The binder, a nanobody, covers a patch on an alpha/beta hydrolase from an unclassified Exiguobacterium where charged loops and part of a helix border strands bearing aromatic side chains. Every structure and outcome here comes from computer prediction, with no laboratory measurement behind it.

Target sequence: MKLLPPKPFYYEGGERAVLLLHSFTSNPNDMKKLSRYLQQNHYSCYAPTLSGHVLPAEELLNYGPADWSQDVLDGYQLLQDKGFEQIAVVGLSLGGVLAVNYSPLICFAN

Starting nanobody: EVQLVESGGGLVQAGGSLRLSCAASGRTSSISTMGWFRQAPGKERTFVARILWSDGKAYYADSVKGRFTISRDNAKNTVYLQMNSLKPEDTAIYYCAAEDKEYPFLPYAYWGQGTQVTVSS

Co-folded model of the target and the binder:
């Protein structure tokens, strides 16, 4: 099995979108299995990298909850710009906390 | 660069039909998705339909499902929007837009000038 570089990804799947937020110290690759499942069920999925992640570990010291909240807003805006009218926000652990603090449509898993 | 030119707009009575065309030129091999947006007077531009260039799958805004059909002609680098059962609420400037496969996180980098559709009651 090859290790893929952890990058943001977008999977086109339908007229409804899901913004998927990875957990603290993690990366968007952890969202791929859920995103493929959602795609097969006709959801389009976007999984950004939260600021400071996927960089040398000390970079996380330069970022905090306000930065990650902005990352959520930016991801939501990207999906709006693609034309989505229905956008759910889903997150794990840190991503779940961010999703609860922001979203007109809140979904999370622990 | 990609250039997009819309055509086919006009005035039509409610219940009627129009077919819009959007011809793409330039570096068309970079197109991953083409779509239609519309802007009614005093409103923000909103999504209407998109078609994926790779497999031809199409997606629609709820307000137009069952009435509008997006299609493509790969040989002519053209997409069409067949608009049936038109309503006064469909009155807007219709814009063609395209995404570049090299920039998947830059939604709709290319836009046409728009074509007016007016639906009278």
């Amino acid at each position: 099995m090859k290790l893929l570089p952890p990058k943001p990804f977008y999977y086109e799947g339908g007229e409804r979108a899901v913004l998927l937020l990875h957990s603290f110290t993690s990366n968007p690759n952890d969202m791929k299995k859920l995103s493929r499942y959602l795609q097969q069920n006709h959801y389009s999925c976007y999984a950004p990298t939260l600021s400071g992640h996927v960089l040398p570990a000390e970079e996380l010291l330069n970022y905090g909850p306000a930065d990650w909240s902005q990352d959520v807003l930016d991801g939501y805006q990207l999906l709006q710009d693609k034309g989505f009218e229905q956008i759910a926000v889903v997150g794990l652990s840190l991503g779940g906390v961010l999703a609860v603090n922001y979203s007109p449509l809140i979904c999370f898993a622990n | 660069e990609v250039q997009l030119v819309e055509s086919g707009g006009g005035l039509v009575q409610a219940g009627g039909s129009l077919r819009l065309s959007c011809a793409a030129s330039g570096r068309t091999s970079s197109i991953s998705t083409m779509g239609w947006f519309r802007q009614a007077p005093g409103k923000e531009r909103t999504f209407v339909a998109r078609i994926l260039w790779s497999d031809g799958k199409a997606y629609y805004a709820d307000s137009v499902k069952g009435r509008f059909t997006i299609s493509r002609d790969n040989a002519k680098n053209t997409v069409y929007l067949q608009m049936n059962s038109l309503k006064p609420e469909d009155t807007a400037i219709y814009y063609c837009a395209a995404e570049d496969k090299e920039y998947p996180f830059l939604p709709y980098a290319y836009w046409g000038q728009g074509t007016q559709v007016t639906v009278s009651s």

Residues are numbered sequentially along each chain, without an antibody numbering scheme. At the start, the binder's CDR2 loop lies against the target loop from E12 to E15. Its CDR3 loop meets the target's helix at L78, D81 and K82, along with P8, F9 and Y46 nearby. All edits are to the binder, and each mutant is made from the running best and compared with it.

Q: What happens with R50W in CDR2 and E99Q in CDR3?

A: The mutant is expected to be a much weaker binder. R50 forms a salt bridge with the target's E12, hydrogen-bonds to the G14 backbone and rests against F84, while E99 pairs with the target's K82. Both replacements are uncharged, and no reliable pose emerges, plausibly because both salt bridges go.

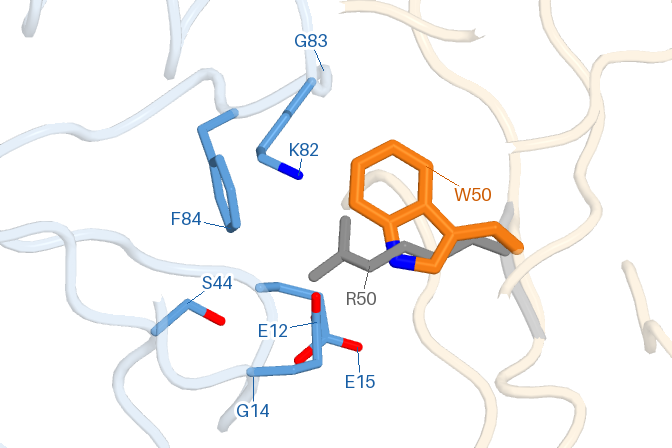
R50W near target E12, G14 and F84, with the old side chain gray, the new one orange and target residues blue. Throughout, dashed lines are the polar contacts of just the one model drawn; the text counts only contacts that most of the models share.

Q: How do S54D and K57G, both in CDR2, fare?

A: They are expected to make a stronger binder, which becomes the running best. Neither position holds a steady contact with the target before or after, so contacts do not explain the gain.

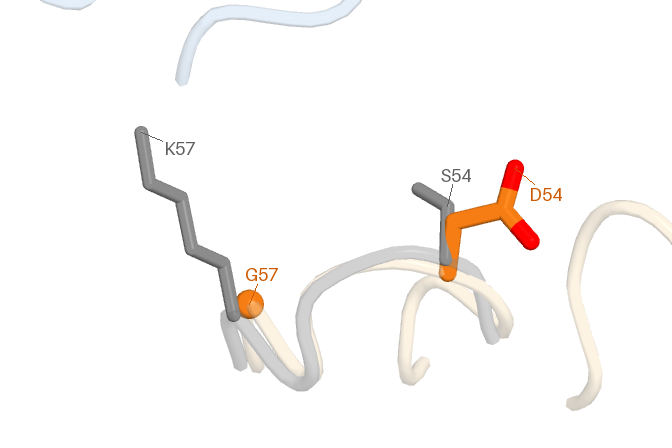
S54D and K57G, with no target residue close enough to draw.

Q: What about L52F and Y59D in the same loop?

A: A much weaker binder is expected. L52 lies against the target's E12, and Y59 covers E12 through E15. Aspartate trades a broad ring for a negative charge near two glutamates, while phenylalanine adds bulk. Either may explain why the pose becomes uncertain.

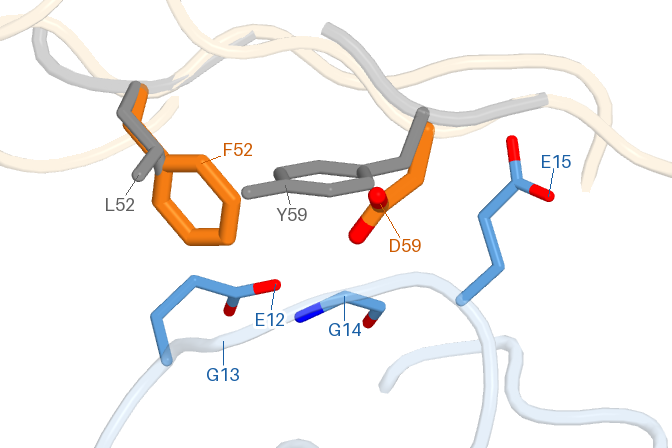
L52F and Y59D beside target E12 to E15.

Q: Where do Y59H and the CDR3 edit P107W lead?

A: To what is expected to be a far weaker binder. P107 nestles against L78, D81 and K82 on the target's helix, where tryptophan may be too large, and histidine offers the target loop a smaller ring than Y59. The prediction settles on no clear arrangement.

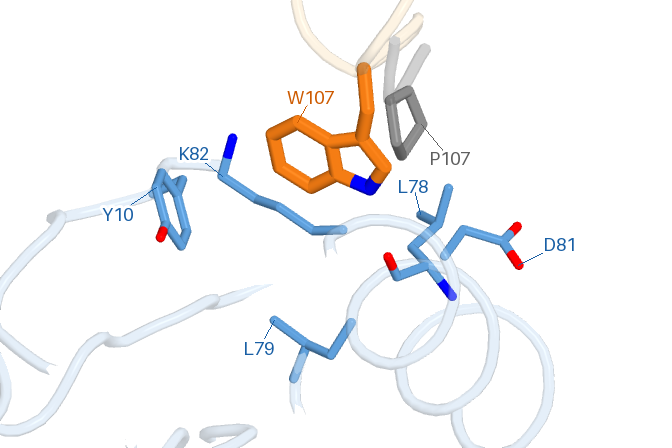
P107W near target L78, D81 and K82.

Q: How do the same positions respond to Y59I and P107N?

A: This mutant is also expected to bind much more weakly, and its placement is unresolved. Isoleucine lacks the flat face that tyrosine lays over the target's G13 and G14. Asparagine is polar and lacks proline's backbone constraint, so size may not be all that matters at 107.

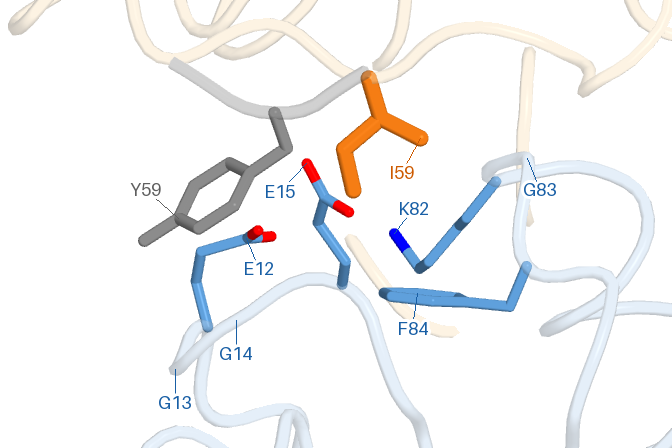
Y59I beside target E12 to E15.

Q: What comes of R50T with P104E in CDR3?

A: The expectation is a much weaker binder, with no dependable pose. P104 only grazes the target's K82. Glutamate might in principle pair with that lysine, but threonine is too short and lacks the charge to replace arginine's bridge to E12.

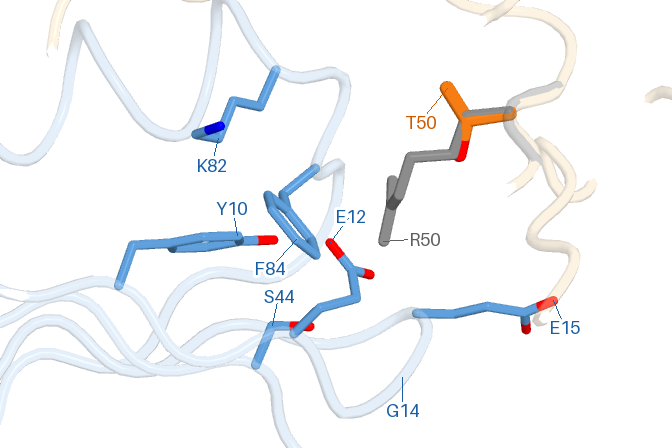
R50T near target E12, G14 and F84.

Q: And R50Y together with L52K?

A: The pair is expected to give a far weaker binder. Both original residues touch the target's E12. The edits move the positive charge from 50 to 52, yet no convincing complex forms, suggesting that a nearby charge alone is not enough.

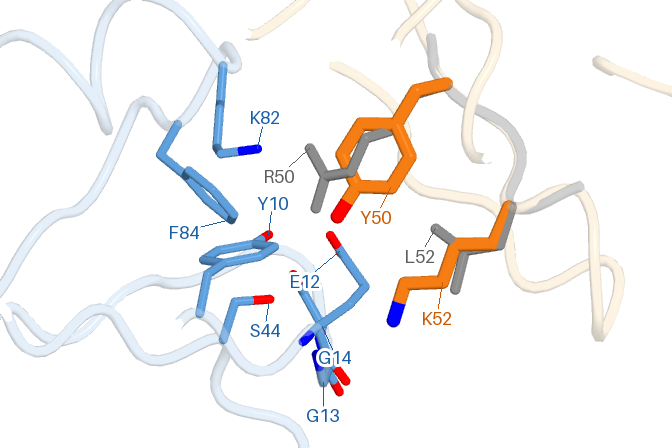
R50Y and L52K around target E12, G13 and G14.

Q: What is the effect of R50K and P107F?

A: Binding is expected to be much weaker, and the pose is in doubt. Lysine keeps the charge but lacks arginine's flat, branched tip, which can reach the target's E12 and G14 together. Phenylalanine may also crowd the helix, so lysine cannot be judged alone.

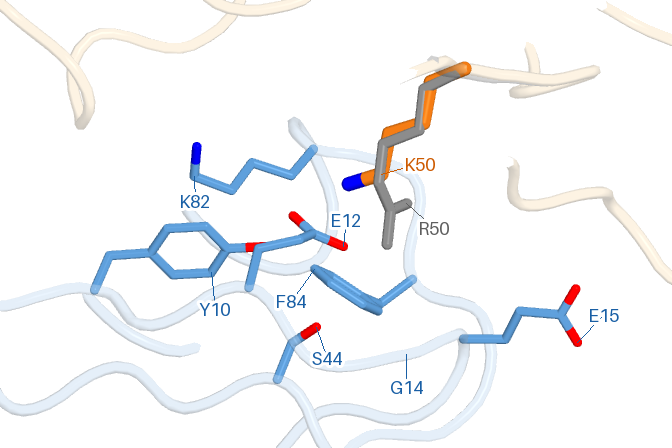
R50K near target E12, G14 and F84.

Q: How does Y59I do alongside E99R?

A: This is expected to be a much weaker binder, with no trustworthy placement. The ring over the target loop is gone, and the acid that paired with the target's K82 becomes a base that could repel it.

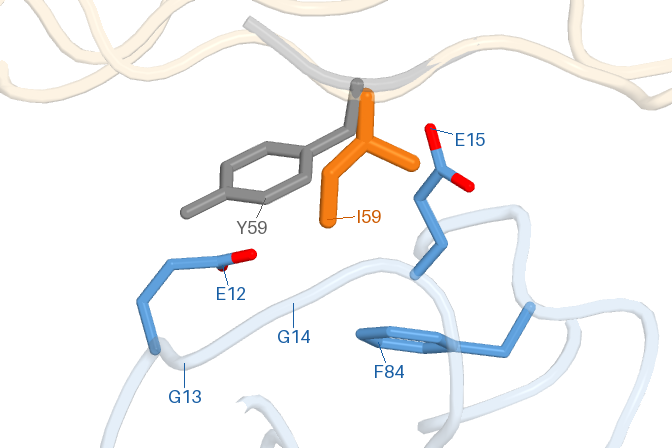
Y59I near target E12 to E15 and F84.

Q: What follows from F105I and P107W, both in CDR3?

A: A far weaker binder is the expected result. F105 touches the target's P8, F9, Y46 and L78. Isoleucine stays hydrophobic but is smaller, while tryptophan again brings bulk to the helix. Without a credible pose, their effects cannot be separated.

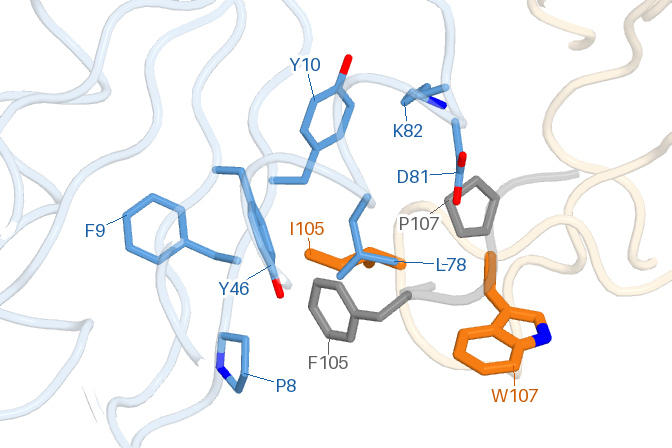
F105I and P107W near target F9, Y46, L78 and K82.

Q: What do S29F in CDR1 and F105V do?

A: The mutant is expected to be a much stronger binder and takes over as the running best. Position 29 has no lasting target contact either way. V105 keeps the target's F9 and Y46 but releases P8 and L78. The binder's P104 gains a backbone hydrogen bond to K82, while its Y60 loses one to E15. The smaller side chain may let CDR3 settle differently, though neither edit is tested alone.

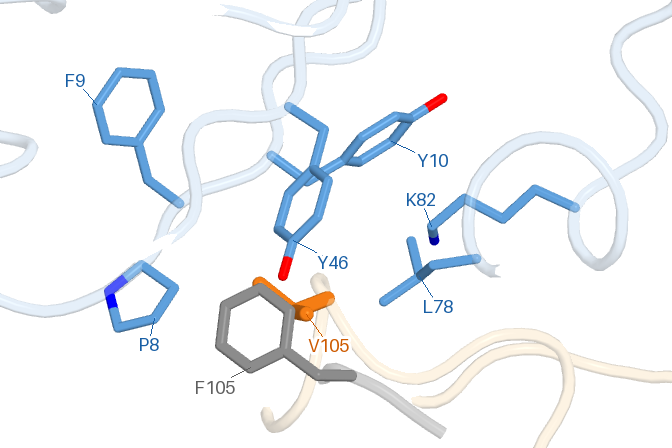
F105V near target F9, Y46 and L78.

Q: What results from Y59N and P107D?

A: They are expected to yield a much weaker binder, whose position is unclear. In the running best, Y59 lies on the target's G14 and E15, and asparagine offers less surface there. Aspartate replaces proline's snug ring with a charge that may clash with the target's D81.

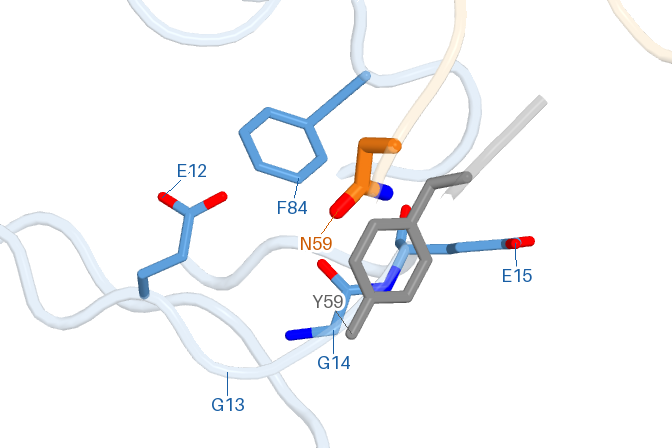
Y59N beside target E12 to E15.

Q: How about R50S with Y108S in CDR3?

A: Expect a far weaker binder, with no well-defined complex. Y108 leans on the target's K82, whose long side chain suits an aromatic neighbor. Two small serines probably give up both that packing and arginine's hold on E12 and G14.

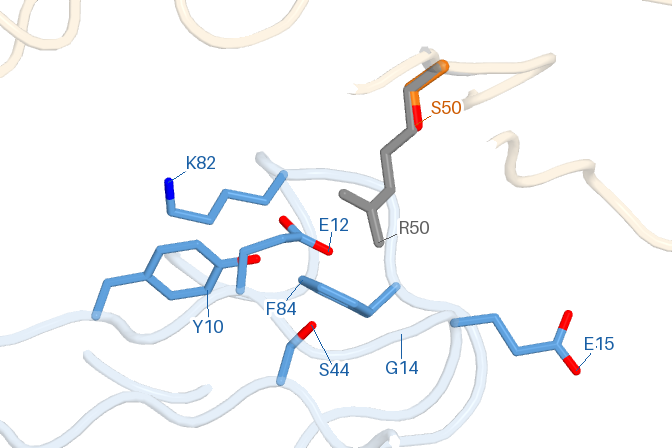
R50S near target E12, G14 and F84.

Q: What changes with D55S in CDR2 and A109P in CDR3?

A: A stronger binder is expected, and it is the new running best. Neither site consistently touches the target in either form. Proline might stiffen CDR3, and serine removes a negative charge, but the contacts offer no explanation.

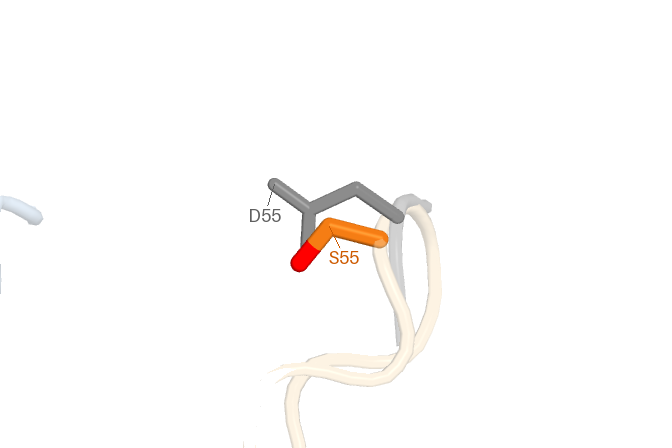
D55S, with no target residue near enough to show.

Q: Where do R50L and P107K leave the design?

A: It is expected to be a much weaker binder, lacking a secure pose. Leucine could pack on the target's F84 but cannot form arginine's polar bonds. Lysine at 107 could meet D81, but would also sit near the like charge of K82.

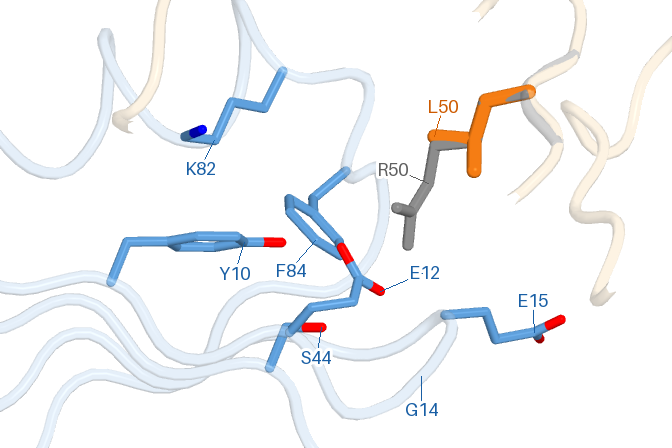
R50L near target E12, G14 and F84.

Q: What happens when R50M joins Y59K?

A: The mutant is expected to bind far more weakly and cannot be placed with confidence. Methionine is long but cannot bridge to the target's E12. Lysine might complement E15, but it sacrifices tyrosine's ring against the loop.

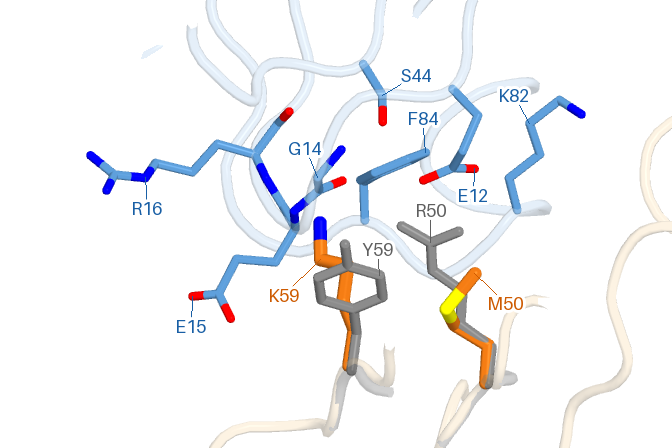
R50M and Y59K near target E12, G14 and E15.

Q: How do L52E and Y108W turn out?

A: The result is expected to be a weaker binder. W108 still packs on the target's K82 and adds hydrogen bonds to the backbones of D81 and K82. E52 still touches the target's E12, but now sets one negative charge against another, which may outweigh those bonds.

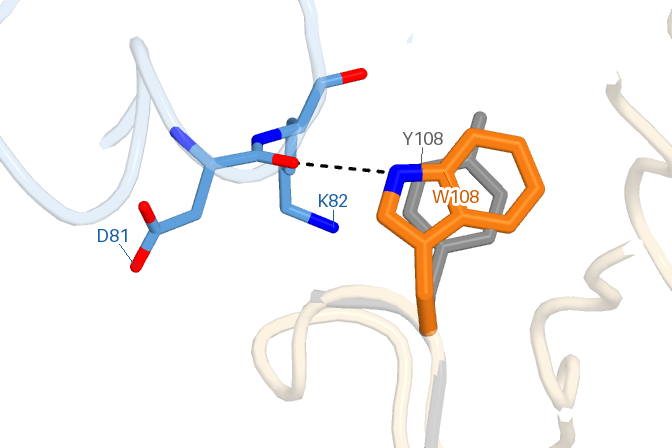
Y108W beside target D81 and K82.

Q: What is the effect of R50D with L52Y?

A: A much weaker binder is expected, with no reliable docking. Aspartate turns the attraction to the target's E12 into likely repulsion, and tyrosine adds bulk where leucine touched that same residue.

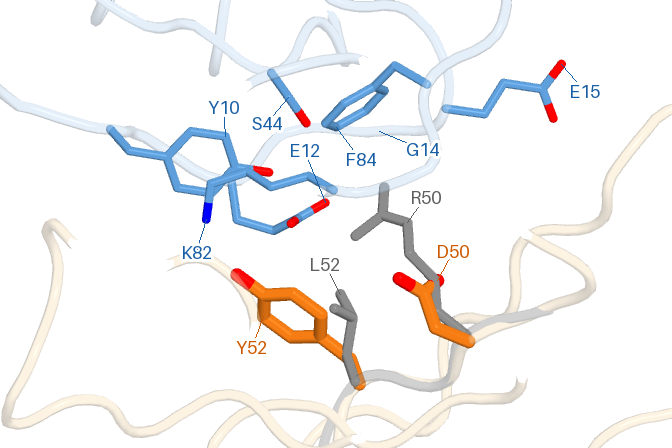
R50D and L52Y around target E12 and G14.

The overall best design carries S29F, S54D, D55S, K57G, F105V and A109P. It is expected to be a much stronger binder than the start, and its interface is predicted with confidence.

Final sequence: EVQLVESGGGLVQAGGSLRLSCAASGRTFSISTMGWFRQAPGKERTFVARILWDSGGAYYADSVKGRFTISRDNAKNTVYLQMNSLKPEDTAIYYCAAEDKEYPVLPYPYWGQGTQVTVSS

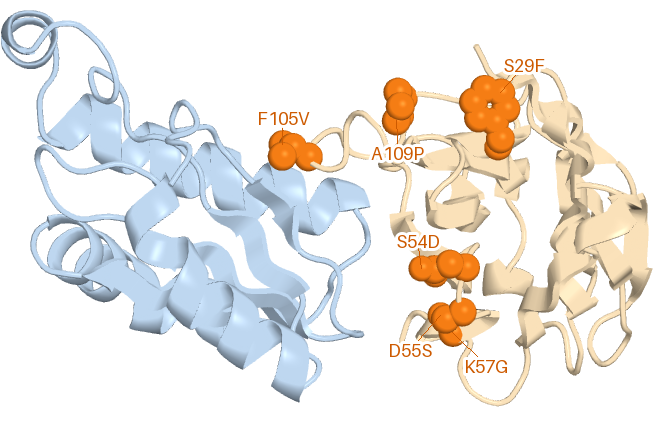
The final complex, with the target pale blue, the binder pale orange and side chains that differ from the start as orange spheres.

Since all edits come in pairs, the preferences at single positions are inferences. Against the target's acidic loop, the predictions favor arginine at binder position 50 to engage E12, G14 and F84, an uncharged leucine at 52 beside E12, and tyrosine at 59 over G14 and E15. In the final model, the binder's framework adds a salt bridge from K65 to E15, packing of F47 on G83, and a backbone hydrogen bond between D62 and E85 despite their like charges.

At the target's helix, they favor surrounding K82 with glutamate at 99, a backbone hydrogen bond from 104 and an aromatic ring at 108, with a compact proline at 107 against L78, D81 and K82. A small hydrophobic valine at 105 suffices for the target's F9 and Y46.

The predictions argue against replacing R50, Y59, E99 or P107, and against placing an acid next to the target's E12. They leave most room for change at the edge of the interface and beyond it, since five of the six retained edits make no steady contact with the target.